The site on this VRR-NUC domain-containing protein posed a mixed chemical problem: a binder had to cover leucine and aromatic side chains while accommodating the charged residues and exposed backbone around them.

Target sequence: MNQYLQELIRLDLEAKRLKCPNVPAFAIKPTKYSDKTANDLTRAIIRCIELYGGYAVRVQTQGQFNEKLGRWTKGTTKTGTADIHGIYNGQHLSIEVKIGRDRQSEAQRRTADQVSRSGGLYFIAKDFESFWQWFHAIDANSPTNTAFQHQPVTQKERRPE

Starting design, an 89-residue minibinder: GERERRLERVFRRLLRIARRRGTFSPVFFRFVVFNMLRFLGVSRQNRRIRRAFRRSYRRIRRRGGNVSYEEFEREVRRVFRVVRRELRQ

Here is the predicted structure of the unmutated complex.
Amino acid sequence: MNQYLQELIRLDLEAKRLKCPNVPAFAIKPTKYSDKTANDLTRAIIRCIELYGGYAVRVQTQGQFNEKLGRWTKGTTKTGTADIHGIYNGQHLSIEVKIGRDRQSEAQRRTADQVSRSGGLYFIAKDFESFWQWFHAIDANSPTNTAFQHQPVTQKERRPE
Amino acid sequence: GERERRLERVFRRLLRIARRRGTFSPVFFRFVVFNMLRFLGVSRQNRRIRRAFRRSYRRIRRRGGNVSYEEFEREVRRVFRVVRRELRQ
């Protein structure tokens, strides 16, 4: 298991312990994460984003066979939609999961351009390590401006002393 | 009040978790602060909190690696004091 998945498991375990302060630490088991399948990588990516205070959801981009209808049903109506959509520090994230050597489709390329021109970030994740390095570079490259796009209005602010 | 007592409990639990950990990196500092804000329901968009976080994060990051628990705790406490001040209002 690579060091980035190990770190995810460790951080996730600490977050679980924070949620359950009355449960002994040894009774809280770690969640296993992997990047060997597209589903496993998707779960790891979503959890990583959530652990850092983001929001992320899996988008069903593949059709499914519906046995009751006897036919395939569409997963999404928009061609080229990324597998994961999220928000981190006010920044939209579109993350395509590609296990193996599959190439980006023309529709996915057009979606990547649209997301980028709209001010979002688009990334192709082939493994958890590449996602981790990309994700952590977001903060390093724009530490002052990435979280200022919307000010909360529900909290009274004090003047600095 | 009850909000301030909850704040202290969350802070103490985060420090206890940090103390069990053998390494105190910039990545772990970010994890601790963001979970503090999440569990307290505090916006990360608050200007004073954001500034306090950036200052402390830069200090830890410039050390190039892990800092001591004492240095880590000091920086977490800096952010916590600002969070506490903002929540009292």
């Amino acid at each position: 298991m690579n060091q980035y998945l190990q770190e995810l498991i460790r951080l996730d375990l600490e977050a679980k312990r924070l949620k359950c302060p009355n449960v002994p630490a040894f009774a809280i088991k770690p969640t296993k994460y992997s990047d060997k399948t597209a589903n496993d990588l998707t779960r790891a990516i979503i959890r990583c984003i959530e652990l850092y205070g983001g929001y992320a959801v899996r988008v069903q981009t593949q059709g499914q066979f519906n046995e009751k209808l006897g036919r395939w049903t569409k997963g999404t109506t928009k061609t080229g939609t990324a597998d994961i959509h999220g928000i981190y520090n006010g920044q939209h994230l579109s993350i395509e999961v590609k296990i193996g050597r599959d190439r980006q489709s023309e529709a996915q390329r057009r979606t990547a351009d649209q997301v980028s021109r709209s001010g979002g970030l688009y990334f192709i994740a082939k493994d958890f390590e590449s996602f981790w390095q990309w994700f952590h570079a977001i903060d390093a490259n724009s530490p002052t401006n990435t979280a200022f796009q919307h000010q909360p209005v529900t909290q009274k602010e004090r003047r600095p002393e | 009040g009850e909000r301030e007592r909850r704040l202290e409990r969350v802070f103490r639990r985060l420090l206890r978790i940090a103390r069990r950990r053998g390494t105190f990196s910039p990545v772990f500092f970010r994890f601790v602060v963001f979970n503090m804000l999440r569990f307290l329901g505090v916006s990360r968009q608050n200007r004073r909190i954001r500034r306090a976080f950036r200052r402390s994060y830069r200090r830890i990051r410039r050390r190039g690696g892990n800092v001591s628990y004492e240095e880590f705790e000091r920086e977490v406490r800096r952010v916590f004091r600002v969070v506490r001040r903002e929540l009292r209002q």

All structures and binding changes described here were computed, and none was observed experimentally.

At the start, the binder's first helix lay against target Glu14 and Leu18, while its second spanned target Leu11, Leu18, Leu51 and Tyr52.

## Design 1: positions 30, 34 and 48

With serine in place of Arg30, proline in place of Phe34 and tyrosine in place of Arg48, the binder was predicted to hold the target more weakly. Binder Arg30 had formed a salt bridge with target Asp139 and, like Phe34, rested against target Tyr52; binder Arg48 had no steady partner. The variant could not be placed reliably. Proline inside the second helix may have disrupted it, but the effects were not separated. The starting design remained the current lead.

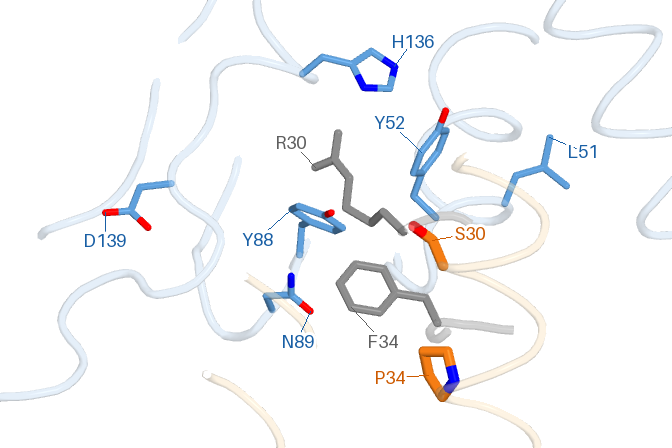
Serine in place of Arg30 and proline in place of Phe34 near target Tyr52, Tyr88 and Asp139, with old side chains gray, new ones orange and target residues blue. Dashes in these pictures mark polar contacts in a single prediction; the text counts only contacts that most of the models share.

## Design 2: position 85

Lysine in place of Arg85 likely made the binder neither tighter nor looser than the current lead. Neither side chain engaged the target steadily from the fourth helix, and the positive charge was conserved. Although the modelled pose shifted, the substitution offered nothing and was not kept.

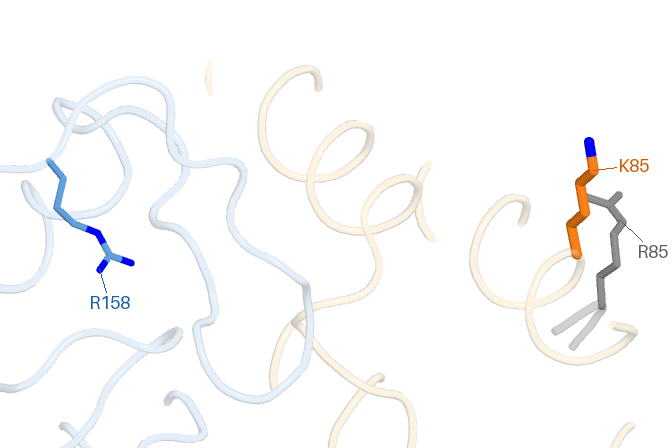
Lysine in place of Arg85, shown with target Arg158.

## Design 3: position 35

For this binder, glutamine in place of Asn35 was predicted to help binding greatly. Both amides hydrogen-bonded to the backbone of target Leu51. The pose shifted, bringing binder Arg38 near the similarly charged target Lys19, so the contacts did not explain the gain. Glutamine generally suits a helix better than asparagine and may have helped the second helix settle. This design became the current lead.

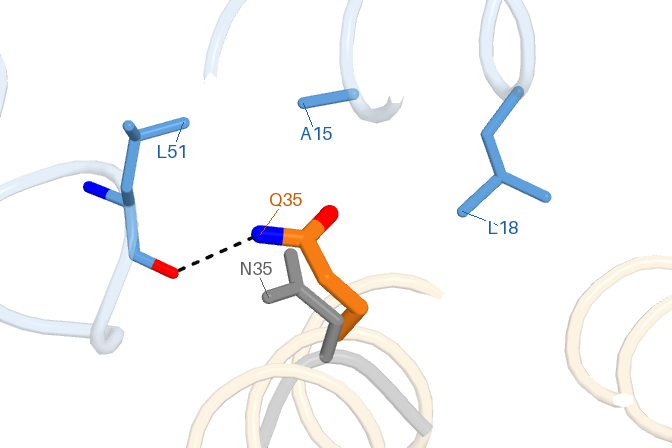
Glutamine in place of Asn35 beside target Ala15, Leu18 and Leu51.

## Design 4: position 27

When proline was introduced in place of Val27, the modelled complex was tighter. Like valine, it lay against target Trp132 and His136 and made a backbone hydrogen bond to target Tyr52. Nearby, binder Arg30 gained packing with target Tyr88 and Phe135 and a hydrogen bond to the latter's backbone, while losing its packing against target Asp139. Near the beginning of a helix, proline can restrict the backbone with little disruption, which may have steadied this patch. The substitution was carried forward.

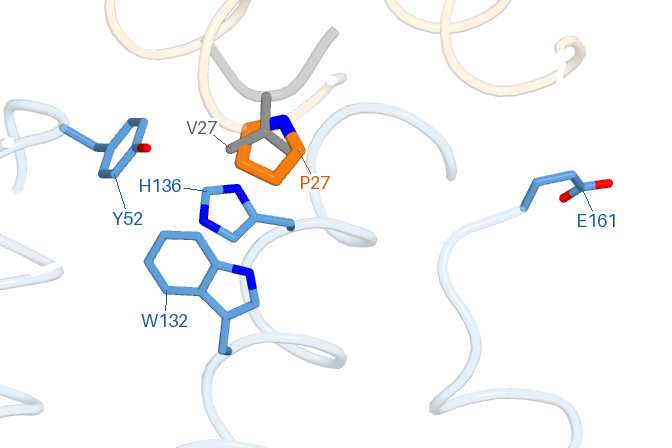
Proline in place of Val27 beside target Tyr52, Trp132 and His136.

## Design 5: positions 30, 50 and 53

With glutamine in place of Arg30, phenylalanine in place of Arg50 and tyrosine in place of Phe53, binding was expected to be better. Binder Gln30 retained only the contact with target Tyr52, giving up arginine's hydrogen bonds and its salt bridge to target Asp139. On the binder's third helix, the new hydroxyl of Tyr53 supplied that aspartate with a hydrogen bond. Binder Phe50 settled against target Asn89 and Phe148, where arginine had only grazed the asparagine, and binder Arg44 gained a hydrogen bond to target Asn89.

A better fit along the third helix plausibly outweighed the lost salt bridge, though no single substitution could be credited. All three entered the current lead.

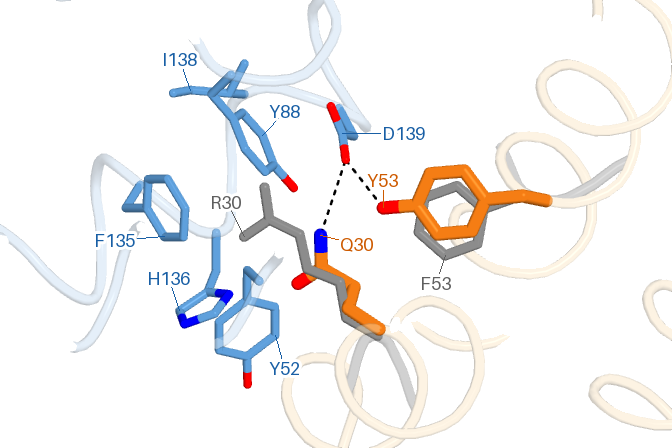
Glutamine in place of Arg30 and tyrosine in place of Phe53 near target Tyr52, Tyr88 and Asp139.

## Design 6: position 44

For binding to the target, isoleucine in place of Arg44 was computed to be neutral. This loop residue lost its hydrogen bonds to target Asn89 and the target Tyr52 backbone, and instead leaned on that asparagine. Binder Phe34 and Gln45 also gained contact with target Asn89, while binder Phe50 lost it. The exchanges may have cancelled, and arginine stayed.

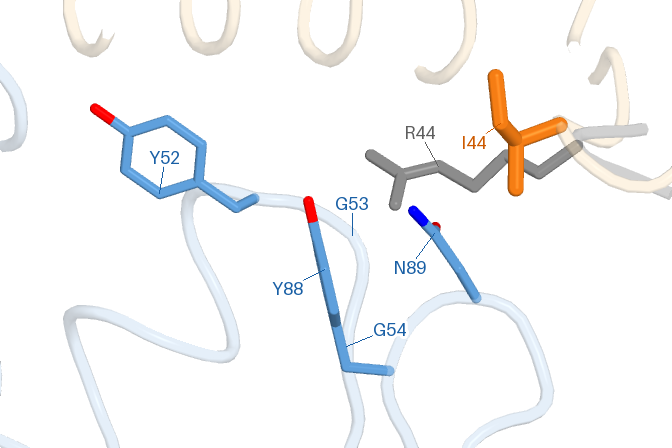
Isoleucine in place of Arg44 near target Tyr52, Gly53 and Asn89.

## Design 7: position 50

With methionine in place of Phe50, the target was predicted to be held about equally tightly. Methionine still met target Asn89 but no longer reached target Phe148, and binder Arg54 lost its hydrogen bond to the target Asp139 backbone. The aromatic pairing therefore seemed dispensable. The current lead kept phenylalanine.

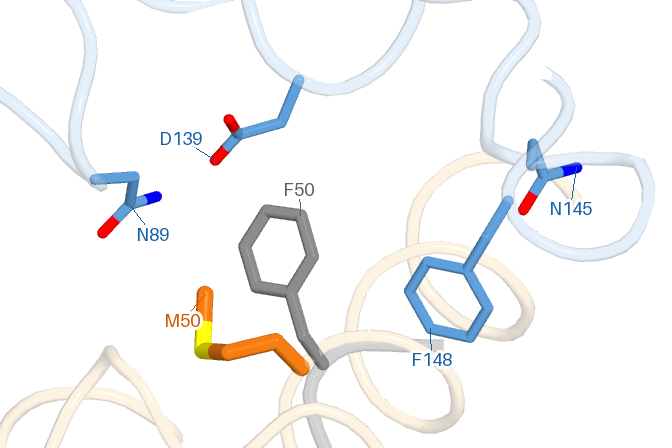
Methionine in place of Phe50 near target Asn89 and Phe148.

## Design 8: position 38

Methionine in place of Arg38 left predicted affinity close to that of the current lead. It removed a positive charge near target Lys19 and added packing against target Gly53. Both looked favorable, but the repulsion may have been mild to begin with, as is common where water screens surface charges. The substitution was set aside.

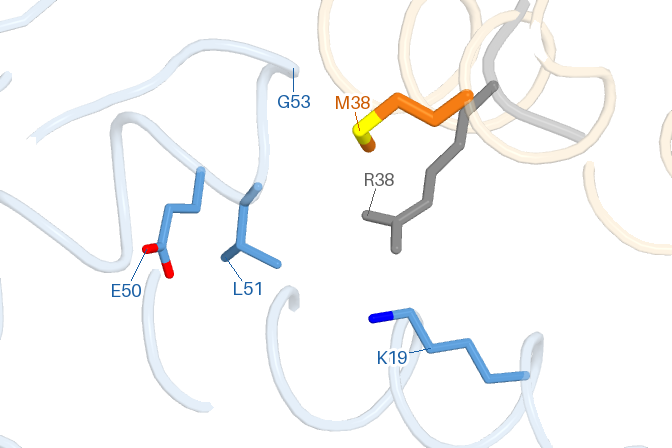
Methionine in place of Arg38 near target Lys19 and Gly53.

## Design 9: position 20

For this binder, glutamate in place of Arg20 was modelled as binding-neutral. Arginine had scarcely reached target Glu14 from the first helix, whereas glutamate formed a salt bridge with target Arg17. Binder Arg21 also gained a salt bridge to target Glu14 and packing against target Arg10. These ion pairs perhaps only repaid the cost of shedding water. The current lead was unchanged.

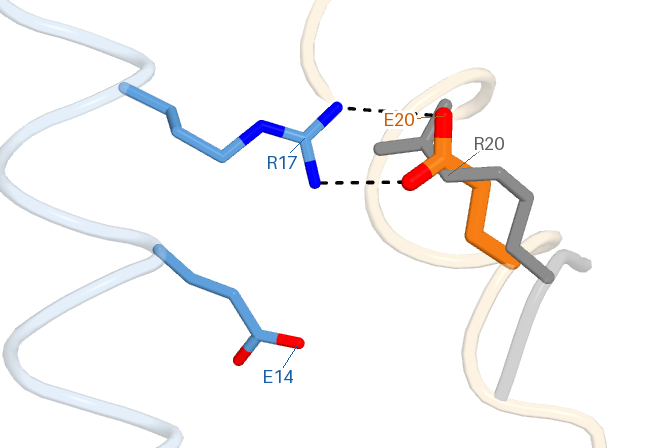
Glutamate in place of Arg20 beside target Glu14 and Arg17.

## Design 10: position 35

When methionine was introduced in place of Gln35, the predicted strength of the complex was essentially no different. The hydrogen bond to the target Leu51 backbone disappeared, while methionine kept the contact with target Leu18 and added target Ala15. A helix-friendly nonpolar side chain apparently served as well as the amide. Glutamine was retained.

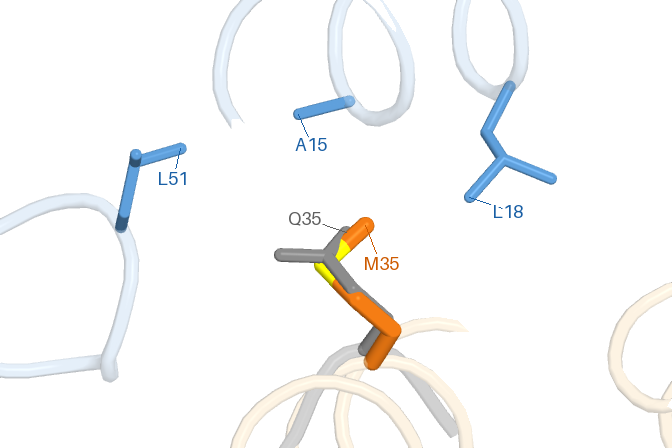
Methionine in place of Gln35 beside target Ala15, Leu18 and Leu51.

## Design 11: positions 14, 16 and 45

With valine in place of Leu14, aspartate in place of Arg16 and leucine in place of Gln45, binding was expected to be far poorer. The binder adopted a different pose, in which its shorter Val14 had lost target Leu18 and its previously unengaged loop position 45 met that leucine instead. Binder position 16 had no lasting contact in either form. Weakening the first helix while adding a competing hydrophobic spot might have encouraged the rearrangement, but the cause was not isolated. None of the substitutions was kept.

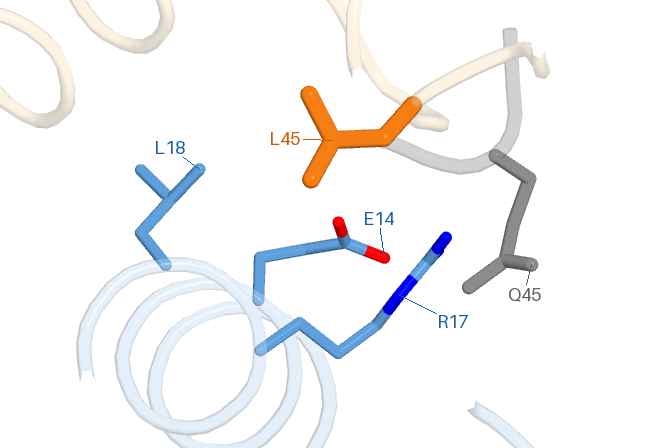
Leucine in place of Gln45 near target Glu14, Arg17 and Leu18, with the earlier binder superimposed on the new pose.

## Design 12: position 57

For predicted binding, phenylalanine in place of Tyr57 was neutral. Removing the hydroxyl cost a hydrogen bond to the target His136 backbone, but the ring still rested on target Asp139 and Ala140. This suggested that the hydroxyl contributed little overall. Tyrosine stayed in the current lead.

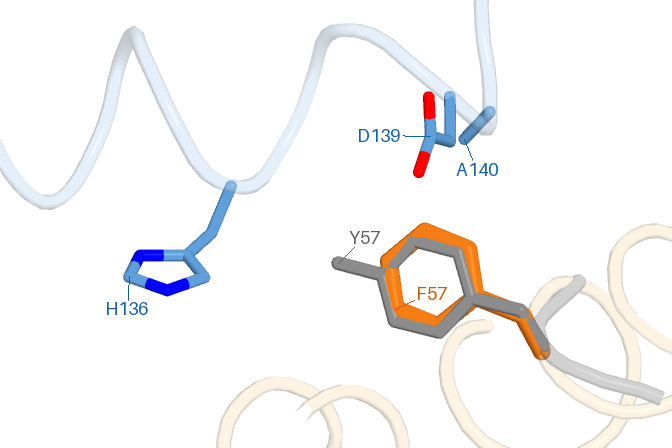
Phenylalanine in place of Tyr57 beside target His136, Asp139 and Ala140.

## Design 13: positions 46, 58 and 61

With tryptophan in place of Asn46, lysine in place of Arg58 and phenylalanine in place of Arg61, the target was predicted to be held much more weakly. Binder Arg58 had hydrogen-bonded to the target backbone at Ala140 and Ser142, and binder Arg61 had done so at His136. In the altered pose, neither replacement had a steady partner, while the formerly uninvolved binder position 46 touched target Glu14.

Arginine's branched head suits exposed backbone carbonyls; lysine is shorter, and phenylalanine's ring cannot replace those hydrogen bonds. That loss may have released the third helix, although the tryptophan could also have drawn the binder away. The design was dropped.

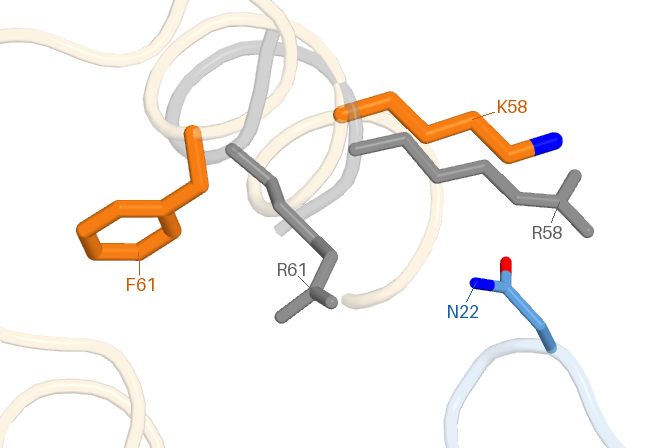
Lysine in place of Arg58 and phenylalanine in place of Arg61, shown with target Asn22 and the earlier binder superimposed on the new pose.

## Design 14: positions 27, 31 and 39

Arginine in place of Pro27, isoleucine in place of Phe31 and tyrosine in place of Phe39 made the binder, by prediction, far looser than the current lead. Binder Pro27 had adjoined target Trp132 and His136, binder Phe31 had nestled among target Leu11, Glu14, Ala15 and Tyr52, and binder Phe39 had covered target Leu18. No dependable pose emerged. Adding charge and polarity while removing a central ring plausibly spoiled this largely nonpolar face, with each substitution's share unknown. All were discarded.

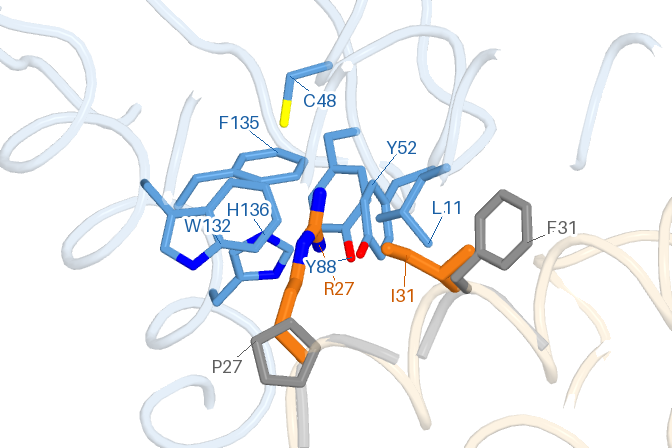
Arginine in place of Pro27 and isoleucine in place of Phe31, overlaid on the earlier pose near target Leu11, Tyr52 and Trp132.

## Design 15: positions 17, 54 and 58

For this binder, lysine in place of Ile17, phenylalanine in place of Arg54 and glutamate in place of Arg58 were computed to hinder binding severely. Binder Ile17 had lain against target Glu14 and Leu18, and the arginines had hydrogen-bonded to the target backbone at Asp139, Ala140, Ser142 and Pro143. The new arrangement was too uncertain to interpret. Charging a packing position and removing hydrogen-bond donors could each have contributed. The current lead stood.

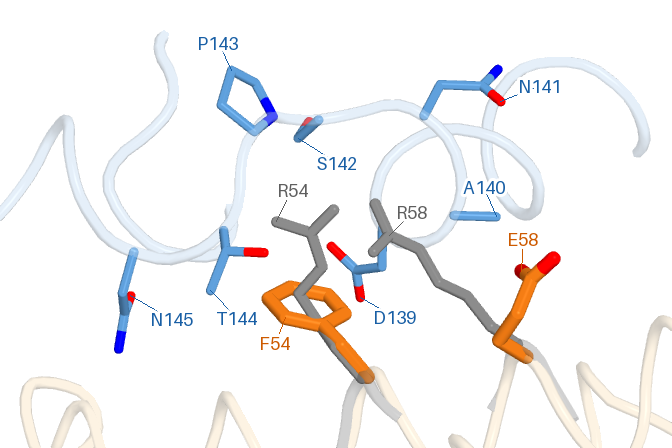
Phenylalanine in place of Arg54 and glutamate in place of Arg58, overlaid on the earlier pose near target Asp139, Ala140, Ser142 and Pro143.

## Design 16: position 35

When isoleucine was introduced in place of Gln35, the modelled complex was about as tight as before. Isoleucine lacked the hydrogen bond to target Leu51 and only brushed target Leu18, which also lost contact with binder Leu14 and Ile17. Possibly in compensation, binder Phe31 gained target Leu51, and binder Arg38 no longer sat near target Lys19. Glutamine was kept.

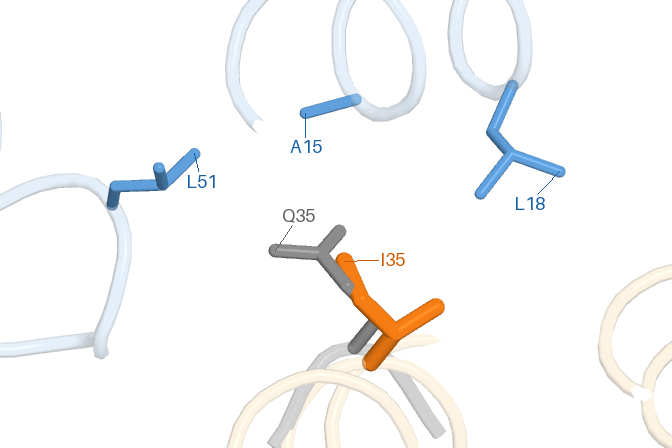
Isoleucine in place of Gln35 beside target Ala15, Leu18 and Leu51.

## The overall best design

Design 5 was the best overall, with a confidently modelled interface and far better predicted binding than the start. It carried Pro27, Gln30, Gln35, Phe50 and Tyr53.

Final sequence: GERERRLERVFRRLLRIARRRGTFSPPFFQFVVFQMLRFLGVSRQNRRIFRAYRRSYRRIRRRGGNVSYEEFEREVRRVFRVVRRELRQ

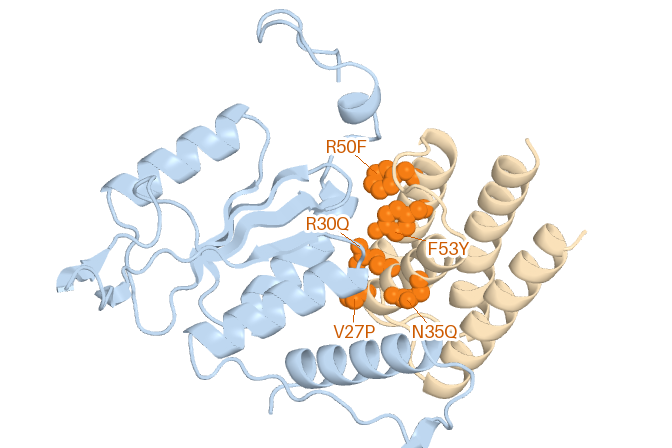
The final complex, with the target pale blue, the binder pale orange and side chains that differ from the start as orange spheres.

## What the target wanted from a binder

The predictions favored a largely nonpolar face over target Leu11, Leu18, Tyr52 and Trp132, supplied by binder Leu14, Ile17, Pro27 and phenylalanines 28, 31, 34 and 39. Of these, only proline's benefit was isolated. At binder position 35, glutamine far surpassed asparagine, yet methionine and isoleucine matched it, pointing to helix compatibility more than to a particular hydrogen bond.

Along the target's stretch from His136 to Pro143, the favored design offered rings at binder positions 53 and 57 and backbone-binding arginines at 54, 58 and 61. Binder Gln30, Phe50 and Tyr53 helped as a group, although methionine sufficed at 50 and phenylalanine at 57. Individual substitutions of the binder's arginines at 20, 38, 44 and 85 brought no predicted gain.

The predictions disfavored combinations that put proline within the second helix, shrank or charged the nonpolar face, or replaced the backbone-binding arginines. New hydrophobic residues at binder loop positions 45 and 46 also accompanied changed poses and large losses. Each of these warnings came from grouped substitutions, so none was established for one residue alone.